Substitutions in an antibody Fv against a bacterial DUF2325 protein

The antibody Fv covered a patch of helices and loops on a bacterial DUF2325 domain-containing protein. Its heavy chain faced a pair of arginines around the end of one helix, while its light chain lay across the target's N-terminus and last helix, next to the C-terminal tail.

Target sequence: MQISLIGGLDRLQRHYREEAQKLGIELRVYNTAETNLAAKVSHCQAVLLLTGKISHRARREVMKVARAQRIPVSMSHQCGVCAVRDCLNCLQQQGATRS

Starting Fv: VH: QVQLVQSGAEVKKPGASVKVSCKASGYTFTDYDIPWMRQAPGQGLEWMGWIAPEDGIIKYADKFQGRVTFTLDTSISTAYMELSRLRSDDTAVYYCARWTKGLRTSDYWGQGTLVTVSS VL: DVVMTQSPLSLPVTLGQPASISCRSSQSLQFFKIYSYLHWYLQKPGQSPQLLIYKASNRFSGVPDRFSGSGSGTDFTLKISRVEAEDVGVYYCMQTLYPSPTFGQGTKLEIK

The two are predicted to dock like this:
């Protein structure tokens, strides 16, 4: 299962991937990209969006593309490893819903 | 009480267009996406795309891109599918359904609309 | 696109006996380690499809408990513990993990 992380910190990439690996997830990290957002979203089964380093326009574009492809998005204003862990846990809990 | 009622059967010539209606009742129309599928006689099911009444977002299956158009009239809780430049292999029963996010699939389907394309 | 392959395509069954239908996907349908976005539908003769099982193993509302789903990843099974006359029709598996949902070819269940 592949998840795209958009807007994180370069120095934390290994730590982000380590948290995802605990859940059996291949994390693709896009820390600086404001371009080609459709491709970054379209190749995964979920998106983690760290909004502190991206524009409102980029956020809306990610949400629109993900919605059109039924790819769930978890967002955080924080960019730390704990924020990514929390986002991954939220995505996992969404899979349990029945409505 | 969830119900999706589609328009009646249609007979068309090659090159024409057809517009199928799907009227929803028994639930809040804007809370659920409307996928469209078709089934050729004696064959399996094929997804055509979907439209979201909440925000108007549309996804067309690649096979139908450029020939199919989804529209809505939210005031009467109705979705429409229009297929243009009809061919004989477009002969099928066309279905609308209600997509339920938590199930990650469609829970209720319309009764189907037979579209026959013949010369 | 994800290819869904059903087996058998034709399934004659004696009334009251069990039945089993297999569905295999060309790619894993896992969402995390716990969830599989694989669903089962029944299309009775002359009717539209009706949902039986969602997310591999969850019975939809009103579906009899003689129907059960199992499997994960790429291999899934629908079981009917005791086939009844009303179970006649075509069974489809469907995946919804990938953006273009795809169906299996169908399994026609008939009473011998």
């Amino acid at each position: 299962m592949q998840i795209s992380l958009i807007g994180g910190l370069d120095r934390l990439q290994r730590h982000y991937r380590e948290e995802a690996q605990k859940l059996g997830i291949e994390l693709r990290v896009y820390n600086t990209a404001e371009t080609n957002l459709a491709a970054k979203v379209s190749h995964c089964q979920a998106v983690l969006l760290l909004t502190g380093k991206i524009s409102h326009r980029a956020r809306r574009e990610v949400m629109k593309v993900a919605r059109a492809q039924r790819i769930p998005v978890s967002m955080s204003h924080q960019c730390g490893v704990c924020a990514v862990r929390d986002c991954l846990n939220c995505l996992q809990q969404q899979g349990a819903t029945r409505s | 009480q969830v119900q999706l009622v589609q328009s009646g059967a249609e007979v068309k010539k090659p090159g024409a267009s057809v517009k199928v209606s799907c009227k929803a009742s028994g639930y809040t129309f804007t809370d659920y996406d409307i996928p469209w599928m078709r089934q050729a006689p004696g064959q399996g099911l094929e997804w055509m795309g979907w439209i979201a009444p909440e925000d108007g977002i549309i996804k067309y299956a690649d096979k139908f891109q450029g020939r199919v158009t989804f529209t809505l009239d939210t005031s009467i809780s109705t979705a429409y599918m229009e297929l243009s430049r009809l061919r004989s292999d477009d002969t099928a029963v066309y279905y609308c359904a209600r997509w339920t996010k938590g199930l990650r699939t469609s829970d209720y389907w319309g009764q189907g609309t037979l579209v026959t394309v013949s010369s | 696109d994800v290819v869904m392959t059903q087996s058998p395509l034709s399934l004659p069954v004696t009334l009251g006996q069990p039945a089993s239908i297999s569905c295999r996907s060309s790619q894993s349908l896992q969402f995390f380690k716990i969830y599989s976005y694989l669903h089962w539908y029944l299309q009775k003769p002359g009717q539209s499809p009706q949902l039986l099982i969602y997310k591999a193993s969850n019975r939809f509302s009103g579906v009899p408990d003689r129907f059960s789903g199992s499997g994960s990843g790429t291999d899934f099974t629908l079981k009917i513990s005791r086939v009844e006359a009303e179970d006649v029709g075509v069974y489809y598996c469907m995946q919804t993990l990938y953006p273009s949902p795809t169906f299996g070819q169908g399994t026609k269940l008939e009473i011998k």

All structures and binding effects described here were computed, not measured. Binder residues carry H: for the heavy chain or L: for the light chain, and target residues have no prefix. Numbering is sequential along each chain and follows no antibody scheme. Each candidate was built from the best design so far, the incumbent, and compared with it.

1. For the L:p.Phe31Trp variant, predicted affinity rose relative to the starting Fv. In CDR-L1, the phenylalanine had rested against Met1, Pro72 and Gly95. Tryptophan kept Met1 and Pro72, exchanged Gly95 for Ala46 and Leu91, and hydrogen-bonded to the Leu91 backbone. Its ring NH, a donor that phenylalanine lacks, probably helped outweigh losses elsewhere, including the backbone bond between H:Gly102 and Ser99. This candidate became the incumbent.

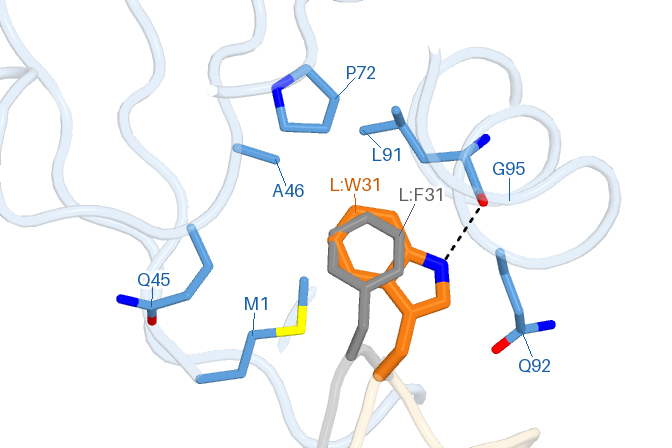
L:p.Phe31Trp near Met1, Pro72 and Leu91, with the old side chain gray, the new one orange and target residues blue. Only one of the repeated predictions is pictured each time, with dashes for its possible hydrogen bonds; the text follows the consensus of the predictions, so the two can differ.

2. With L:p.Leu97Tyr and L:p.Tyr98Ile, modelled binding weakened. Both CDR-L3 residues had leaned on Gln45. The new tyrosine still did, but the isoleucine hardly reached it. That loss may have mattered, although this pair could not separate the two effects. The incumbent stayed.

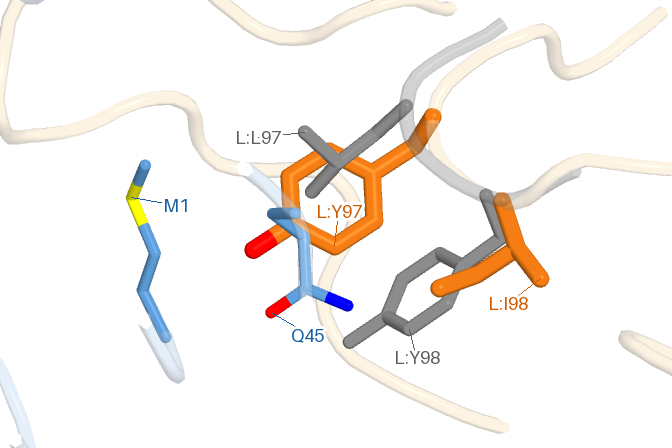
L:p.Leu97Tyr and L:p.Tyr98Ile beside Met1 and Gln45.

3. The variant combining H:p.Ala52Gly and L:p.Trp31Tyr showed a large gain in computed affinity. In CDR-H2, alanine had only grazed Arg67, and glycine was similarly peripheral to Arg67 and Arg70. L:Tyr31 retained the contacts with Met1, Pro72 and Leu91, including the hydrogen bond, and traded Ala46 for Gly95. H:Gly102 regained its bond to Ser99, which H:Thr100 now touched too. A slimmer ring, a more flexible CDR-H2 or both may have let the Fv settle better. Both substitutions were carried forward.

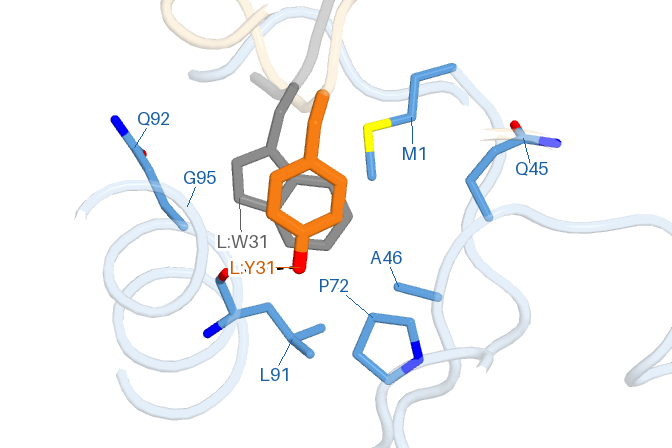
L:p.Trp31Tyr among Met1, Pro72, Leu91 and Gly95.

4. Per the model, binding after L:p.Tyr35Pro and L:p.Tyr98Pro moved sharply downward. L:Tyr35 had covered Gln92, Gly95 and Ala96, whereas proline made no lasting contact. At L:98, contact shifted from Gln45 to Ile71, and the heavy chain lost its hold on Ser99. Proline restricts the backbone and removes its NH, so either loop may have been distorted. Neither substitution was kept.

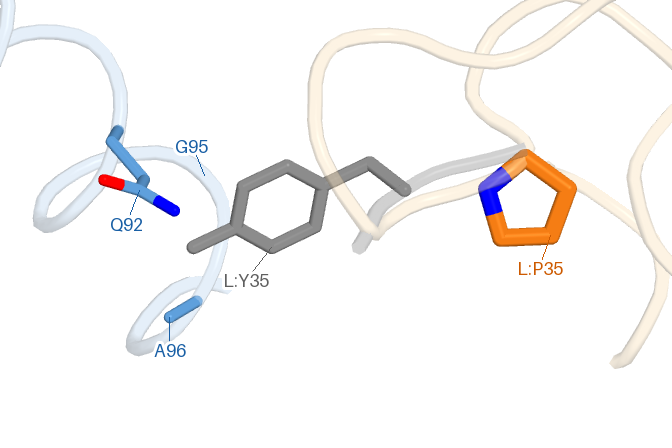
L:p.Tyr35Pro facing Gln92, Gly95 and Ala96.

5. When L:p.Lys55Gln and L:p.Asn58Asp were introduced, the predicted complex was far weaker. In CDR-L2, the lysine had hydrogen-bonded to the backbones of Gly95 and Thr97, while the asparagine had just brushed Arg98. The candidate could not be placed reliably on the target and was dropped. Losing the lysine's long reach to backbone carbonyls was a plausible cause, though not an isolated one.

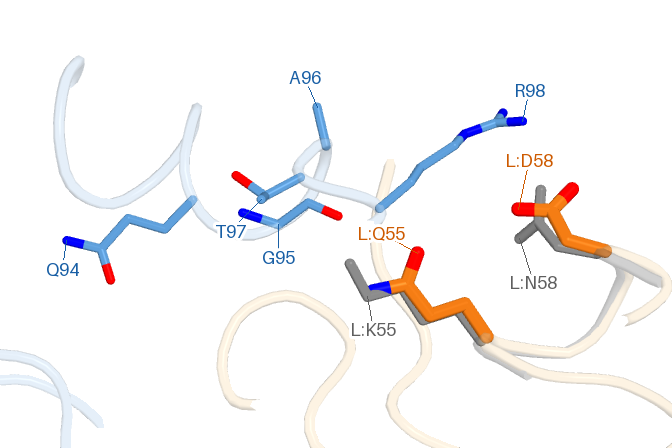
L:p.Lys55Gln and L:p.Asn58Asp laid onto the incumbent's pose near Gly95, Thr97 and Arg98.

6. For the binder carrying H:p.Ile57Arg, computed association was strongly disfavored relative to the incumbent. The CDR-H2 isoleucine had nestled against Arg67 and Ala68, and with arginine no dependable binding arrangement emerged. A long, positive side chain probably fitted poorly beside the target's own arginines. Isoleucine was retained.

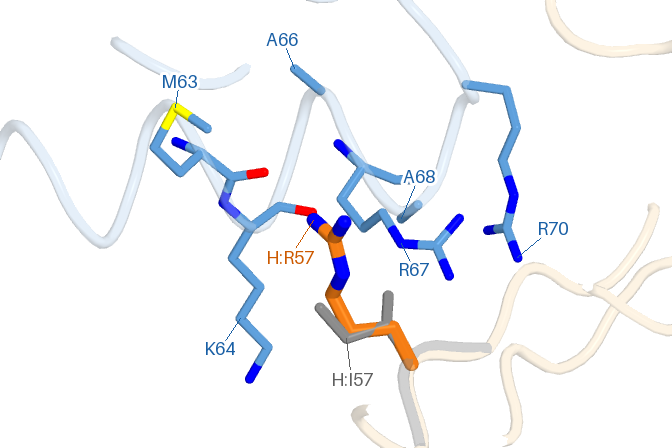
H:p.Ile57Arg overlaid on the incumbent's pose beside Lys64, Arg67, Ala68 and Arg70.

7. For the variant with H:p.Asp33Gly and L:p.Asn58His, predicted affinity fell steeply. H:Asp33, in CDR-H1, had formed salt bridges with Arg67 and Arg70, while L:Asn58 had merely skirted Arg98. The new complex was too uncertain to read. The missing carboxylate seemed the likelier cause, but histidine could have contributed. The incumbent stood.

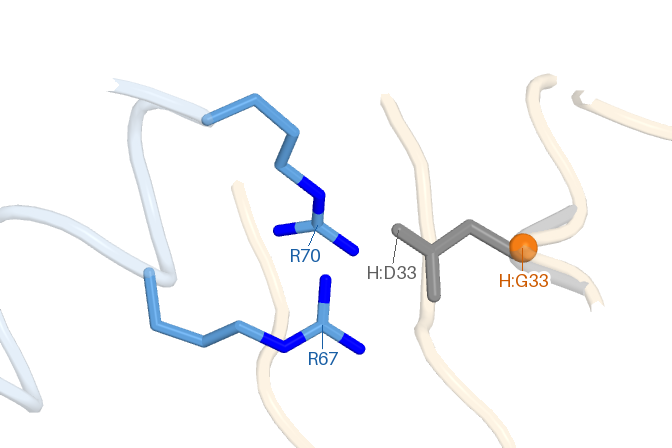
H:p.Asp33Gly superimposed on the incumbent's pose with Arg67 and Arg70.

8. With L:p.Gln30Tyr, modelled binding held about steady. Both side chains at this CDR-L1 position scarcely met Met1. Nearby, L:Ile34 picked up Gln92, while L:Tyr31 lost Pro72 and L:Lys33 lost Leu23. The added ring apparently had little surface to cover, and it was not adopted.

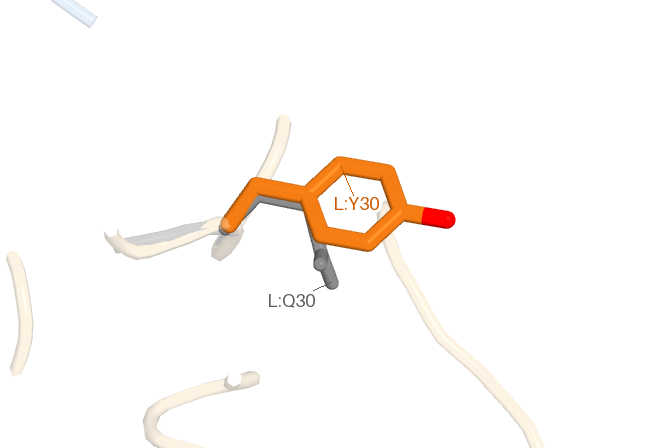
L:p.Gln30Tyr, with no target residue close enough to be drawn.

9. The variant pairing H:p.Asp33Gln with H:p.Trp50Tyr showed a large loss in computed affinity. The aspartate had paired with both arginines, and the CDR-H2 tryptophan had lain against Arg70 while hydrogen-bonding to the Ala68 backbone. No trustworthy placement remained. Glutamine lacks the charge, and tyrosine offers a smaller ring with a differently placed donor, so either could have been responsible. Both were discarded.

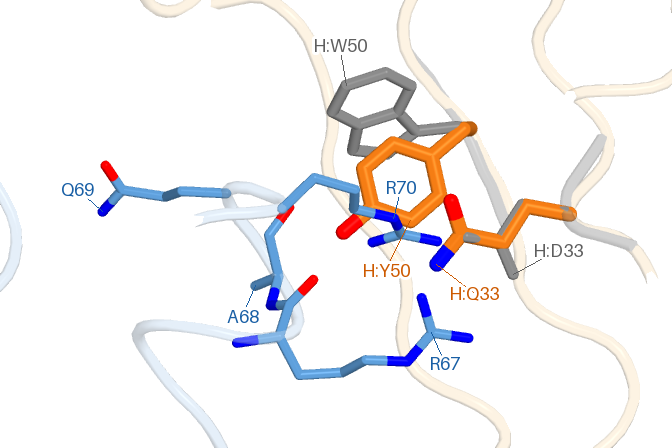
H:p.Trp50Tyr and H:p.Asp33Gln laid onto the incumbent's pose near Arg67, Ala68 and Arg70.

10. Per the model, binding after H:p.Gly52Asp dropped far below that of the incumbent. Glycine had sat at the fringe of Arg67 and Arg70, so an acid might have seemed a natural partner, yet the Fv's position became uncertain. The contacts did not explain this; aspartate may have crowded or strained the loop. Glycine stayed.

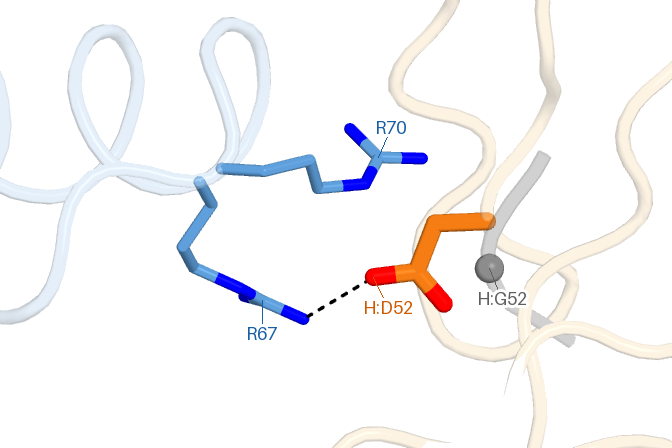
H:p.Gly52Asp beside Arg67 and Arg70.

11. When L:p.Phe32Ser was introduced, the modelled complex was much weaker. This CDR-L1 ring had sat among Met1, Ile3, Leu23, Ile25, Leu91 and Gln92. Serine reached only Gln92, touching it and hydrogen-bonding to its backbone. That polar contact apparently could not replace the burial of a largely hydrophobic patch, and the candidate was set aside.

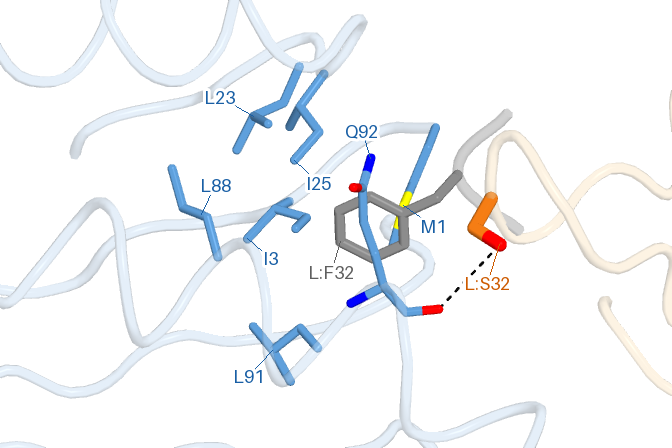
L:p.Phe32Ser among Met1, Ile3, Leu23, Ile25, Leu91 and Gln92.

12. For the binder carrying L:p.Tyr31Leu, predicted association was heavily disfavored. Tyrosine had contacted Met1, Pro72, Leu91 and Gly95 and bonded to the Leu91 backbone, whereas leucine left no well-defined complex. Leucine has neither the flat ring common to phenylalanine, tryptophan and tyrosine nor the donor of the latter two, which likely explained the loss. Tyrosine was kept.

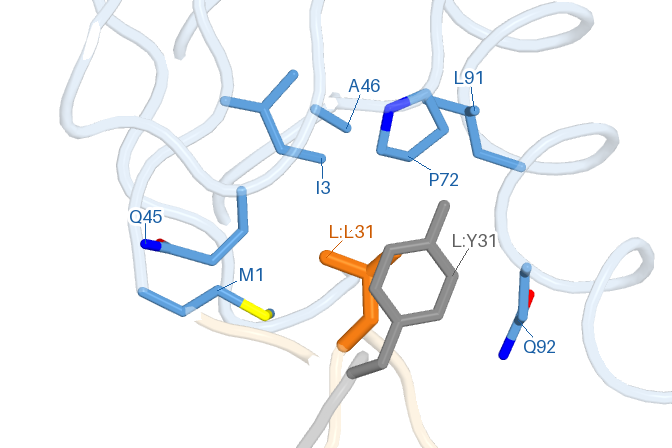
L:p.Tyr31Leu near Met1, Pro72 and Leu91.

13. For the H:p.Asp33Asn variant, expected affinity fell sharply, and the binding geometry was unresolved. Asparagine is close to aspartate in size and shape but cannot form its salt bridges with Arg67 and Arg70. This single substitution therefore pointed to the charge itself, consistent with the glycine and glutamine candidates. The incumbent was unchanged.

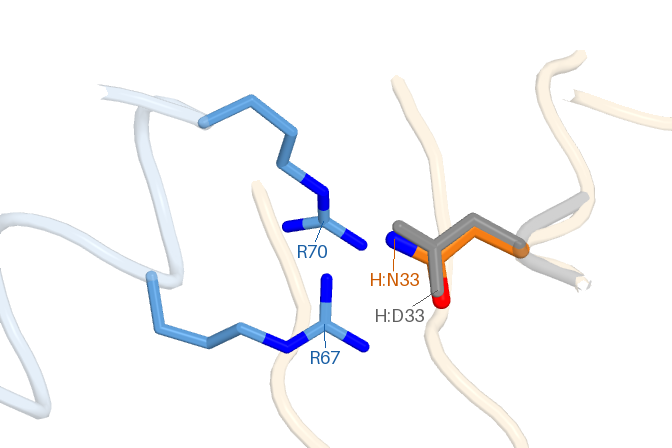
H:p.Asp33Asn overlaid on the incumbent's pose beside Arg67 and Arg70.

14. With H:p.Ile57Val and H:p.Gly102Arg, computed binding weakened. Valine preserved the contacts with Arg67 and Ala68. In CDR-H3, arginine touched Thr97 but lacked glycine's backbone bond to Ser99. H:Thr100 also left Ser99, and L:Lys55 lost its bond to Thr97. This suggested a disturbed grip on the tail, without ruling out a cost from valine. The pair was not kept.

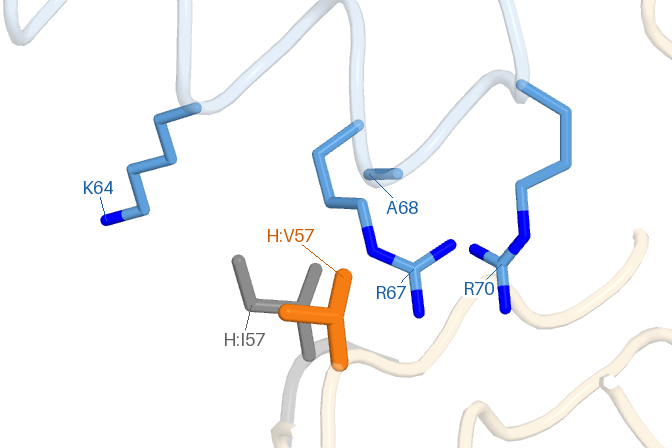
H:p.Ile57Val near Lys64, Arg67, Ala68 and Arg70.

15. The variant with H:p.Trp50Thr and L:p.Pro99Asn registered a large loss in predicted affinity. Tryptophan had engaged Ala68 and Arg70, and the CDR-L3 proline had rested on Gln69 between them. The candidate had no reliable orientation on the target and was dropped. Support for this short segment may have failed from either side, or from both.

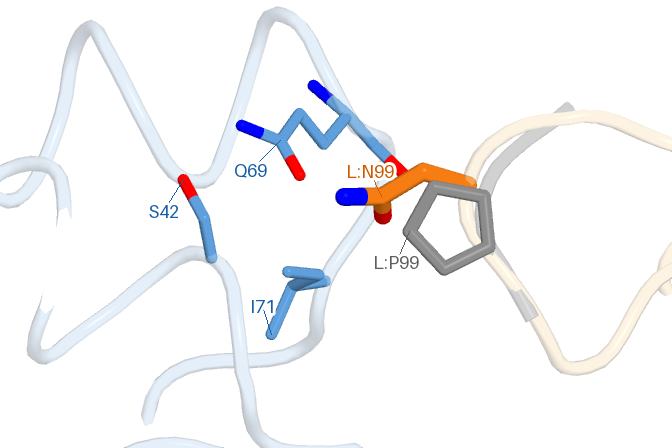
L:p.Pro99Asn superimposed on the incumbent's pose with Ser42, Gln69 and Ile71.

16. Per the model, binding after L:p.Tyr35Thr moved upward. Tyrosine had spanned Gln92, Gly95 and Ala96, and threonine touched only Gly95. However, L:Tyr31 gained Gln92, L:Phe32 reached Leu88, and L:Lys33 hydrogen-bonded to the Lys22 backbone. The smaller residue may have let CDR-L1 seat more closely, offsetting the lost contacts of H:Thr100 with Ser99 and L:Tyr31 with Pro72. This candidate became the incumbent.

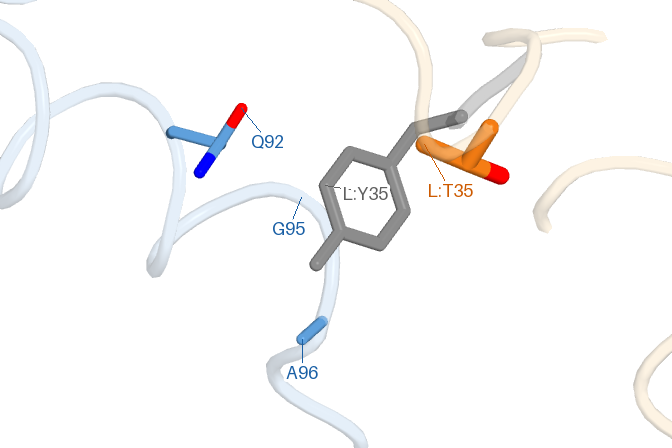
L:p.Tyr35Thr facing Gln92, Gly95 and Ala96.

17. When L:p.Leu97Tyr was introduced alone, the predicted complex was weaker. Tyrosine met Gln45 as leucine had, but L:Tyr31 lost Gln92, and L:Lys33 lost both its bond to Lys22 and its contact with Leu23. The bulkier ring may have nudged CDR-L1, and it might also have contributed to the decline in candidate 2. Leucine remained.

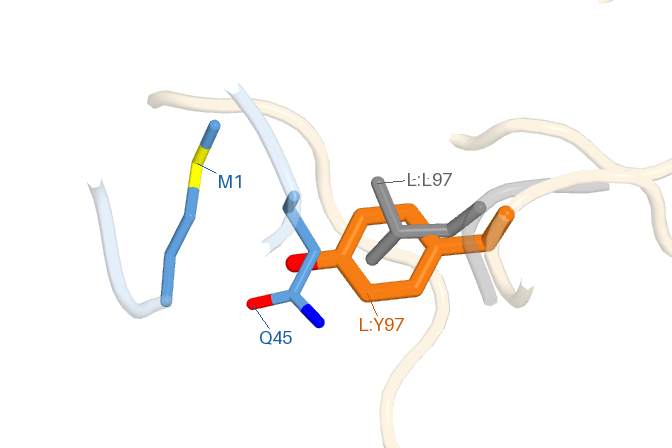
L:p.Leu97Tyr beside Met1 and Gln45.

The best design overall was candidate 16, which carried H:p.Ala52Gly, L:p.Phe31Tyr and L:p.Tyr35Thr relative to the start. It was predicted to bind far better than the starting Fv, and its interface was modelled with confidence.

Final Fv: VH: QVQLVQSGAEVKKPGASVKVSCKASGYTFTDYDIPWMRQAPGQGLEWMGWIGPEDGIIKYADKFQGRVTFTLDTSISTAYMELSRLRSDDTAVYYCARWTKGLRTSDYWGQGTLVTVSS VL: DVVMTQSPLSLPVTLGQPASISCRSSQSLQYFKITSYLHWYLQKPGQSPQLLIYKASNRFSGVPDRFSGSGSGTDFTLKISRVEAEDVGVYYCMQTLYPSPTFGQGTKLEIK

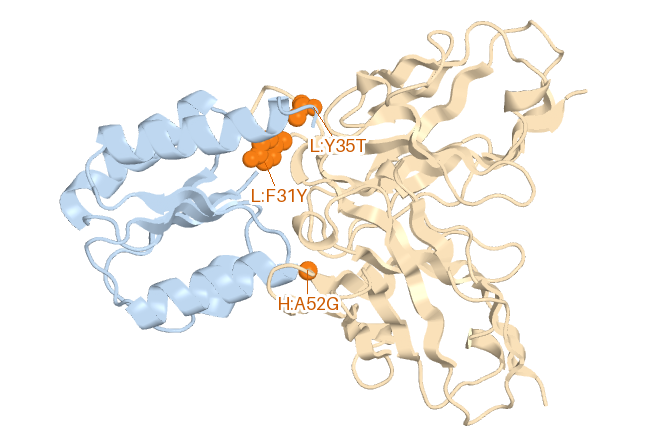
The whole final complex, with the target pale blue, the binder pale orange and side chains that differ from the start as orange spheres.

Against the target's hydrophobic patch, the predictions favored two aromatic residues in CDR-L1: phenylalanine at L:32 and, at L:31, a ring able to hydrogen-bond to the Leu91 backbone, tyrosine in the best design. The smaller threonine was preferred to tyrosine at L:35. Around Arg67 and Arg70, they favored a negative charge at H:33 and nonpolar isoleucine at H:57. The best design also had tryptophan at H:50, glycine at H:52, and L:Lys55 and H:Gly102 bonded to the tail's backbone, although support for these came mostly from paired substitutions.

The predictions argued against neutralizing H:Asp33, removing the ring at L:31 or L:32, and placing arginine at H:57, aspartate at H:52 or tyrosine at L:97. Prolines at L:35 and L:98 together were disfavored as well. In these models, the target was best served by an acid positioned to bridge its arginines, rings over its hydrophobic patch, and neighboring side chains compact enough to leave both room.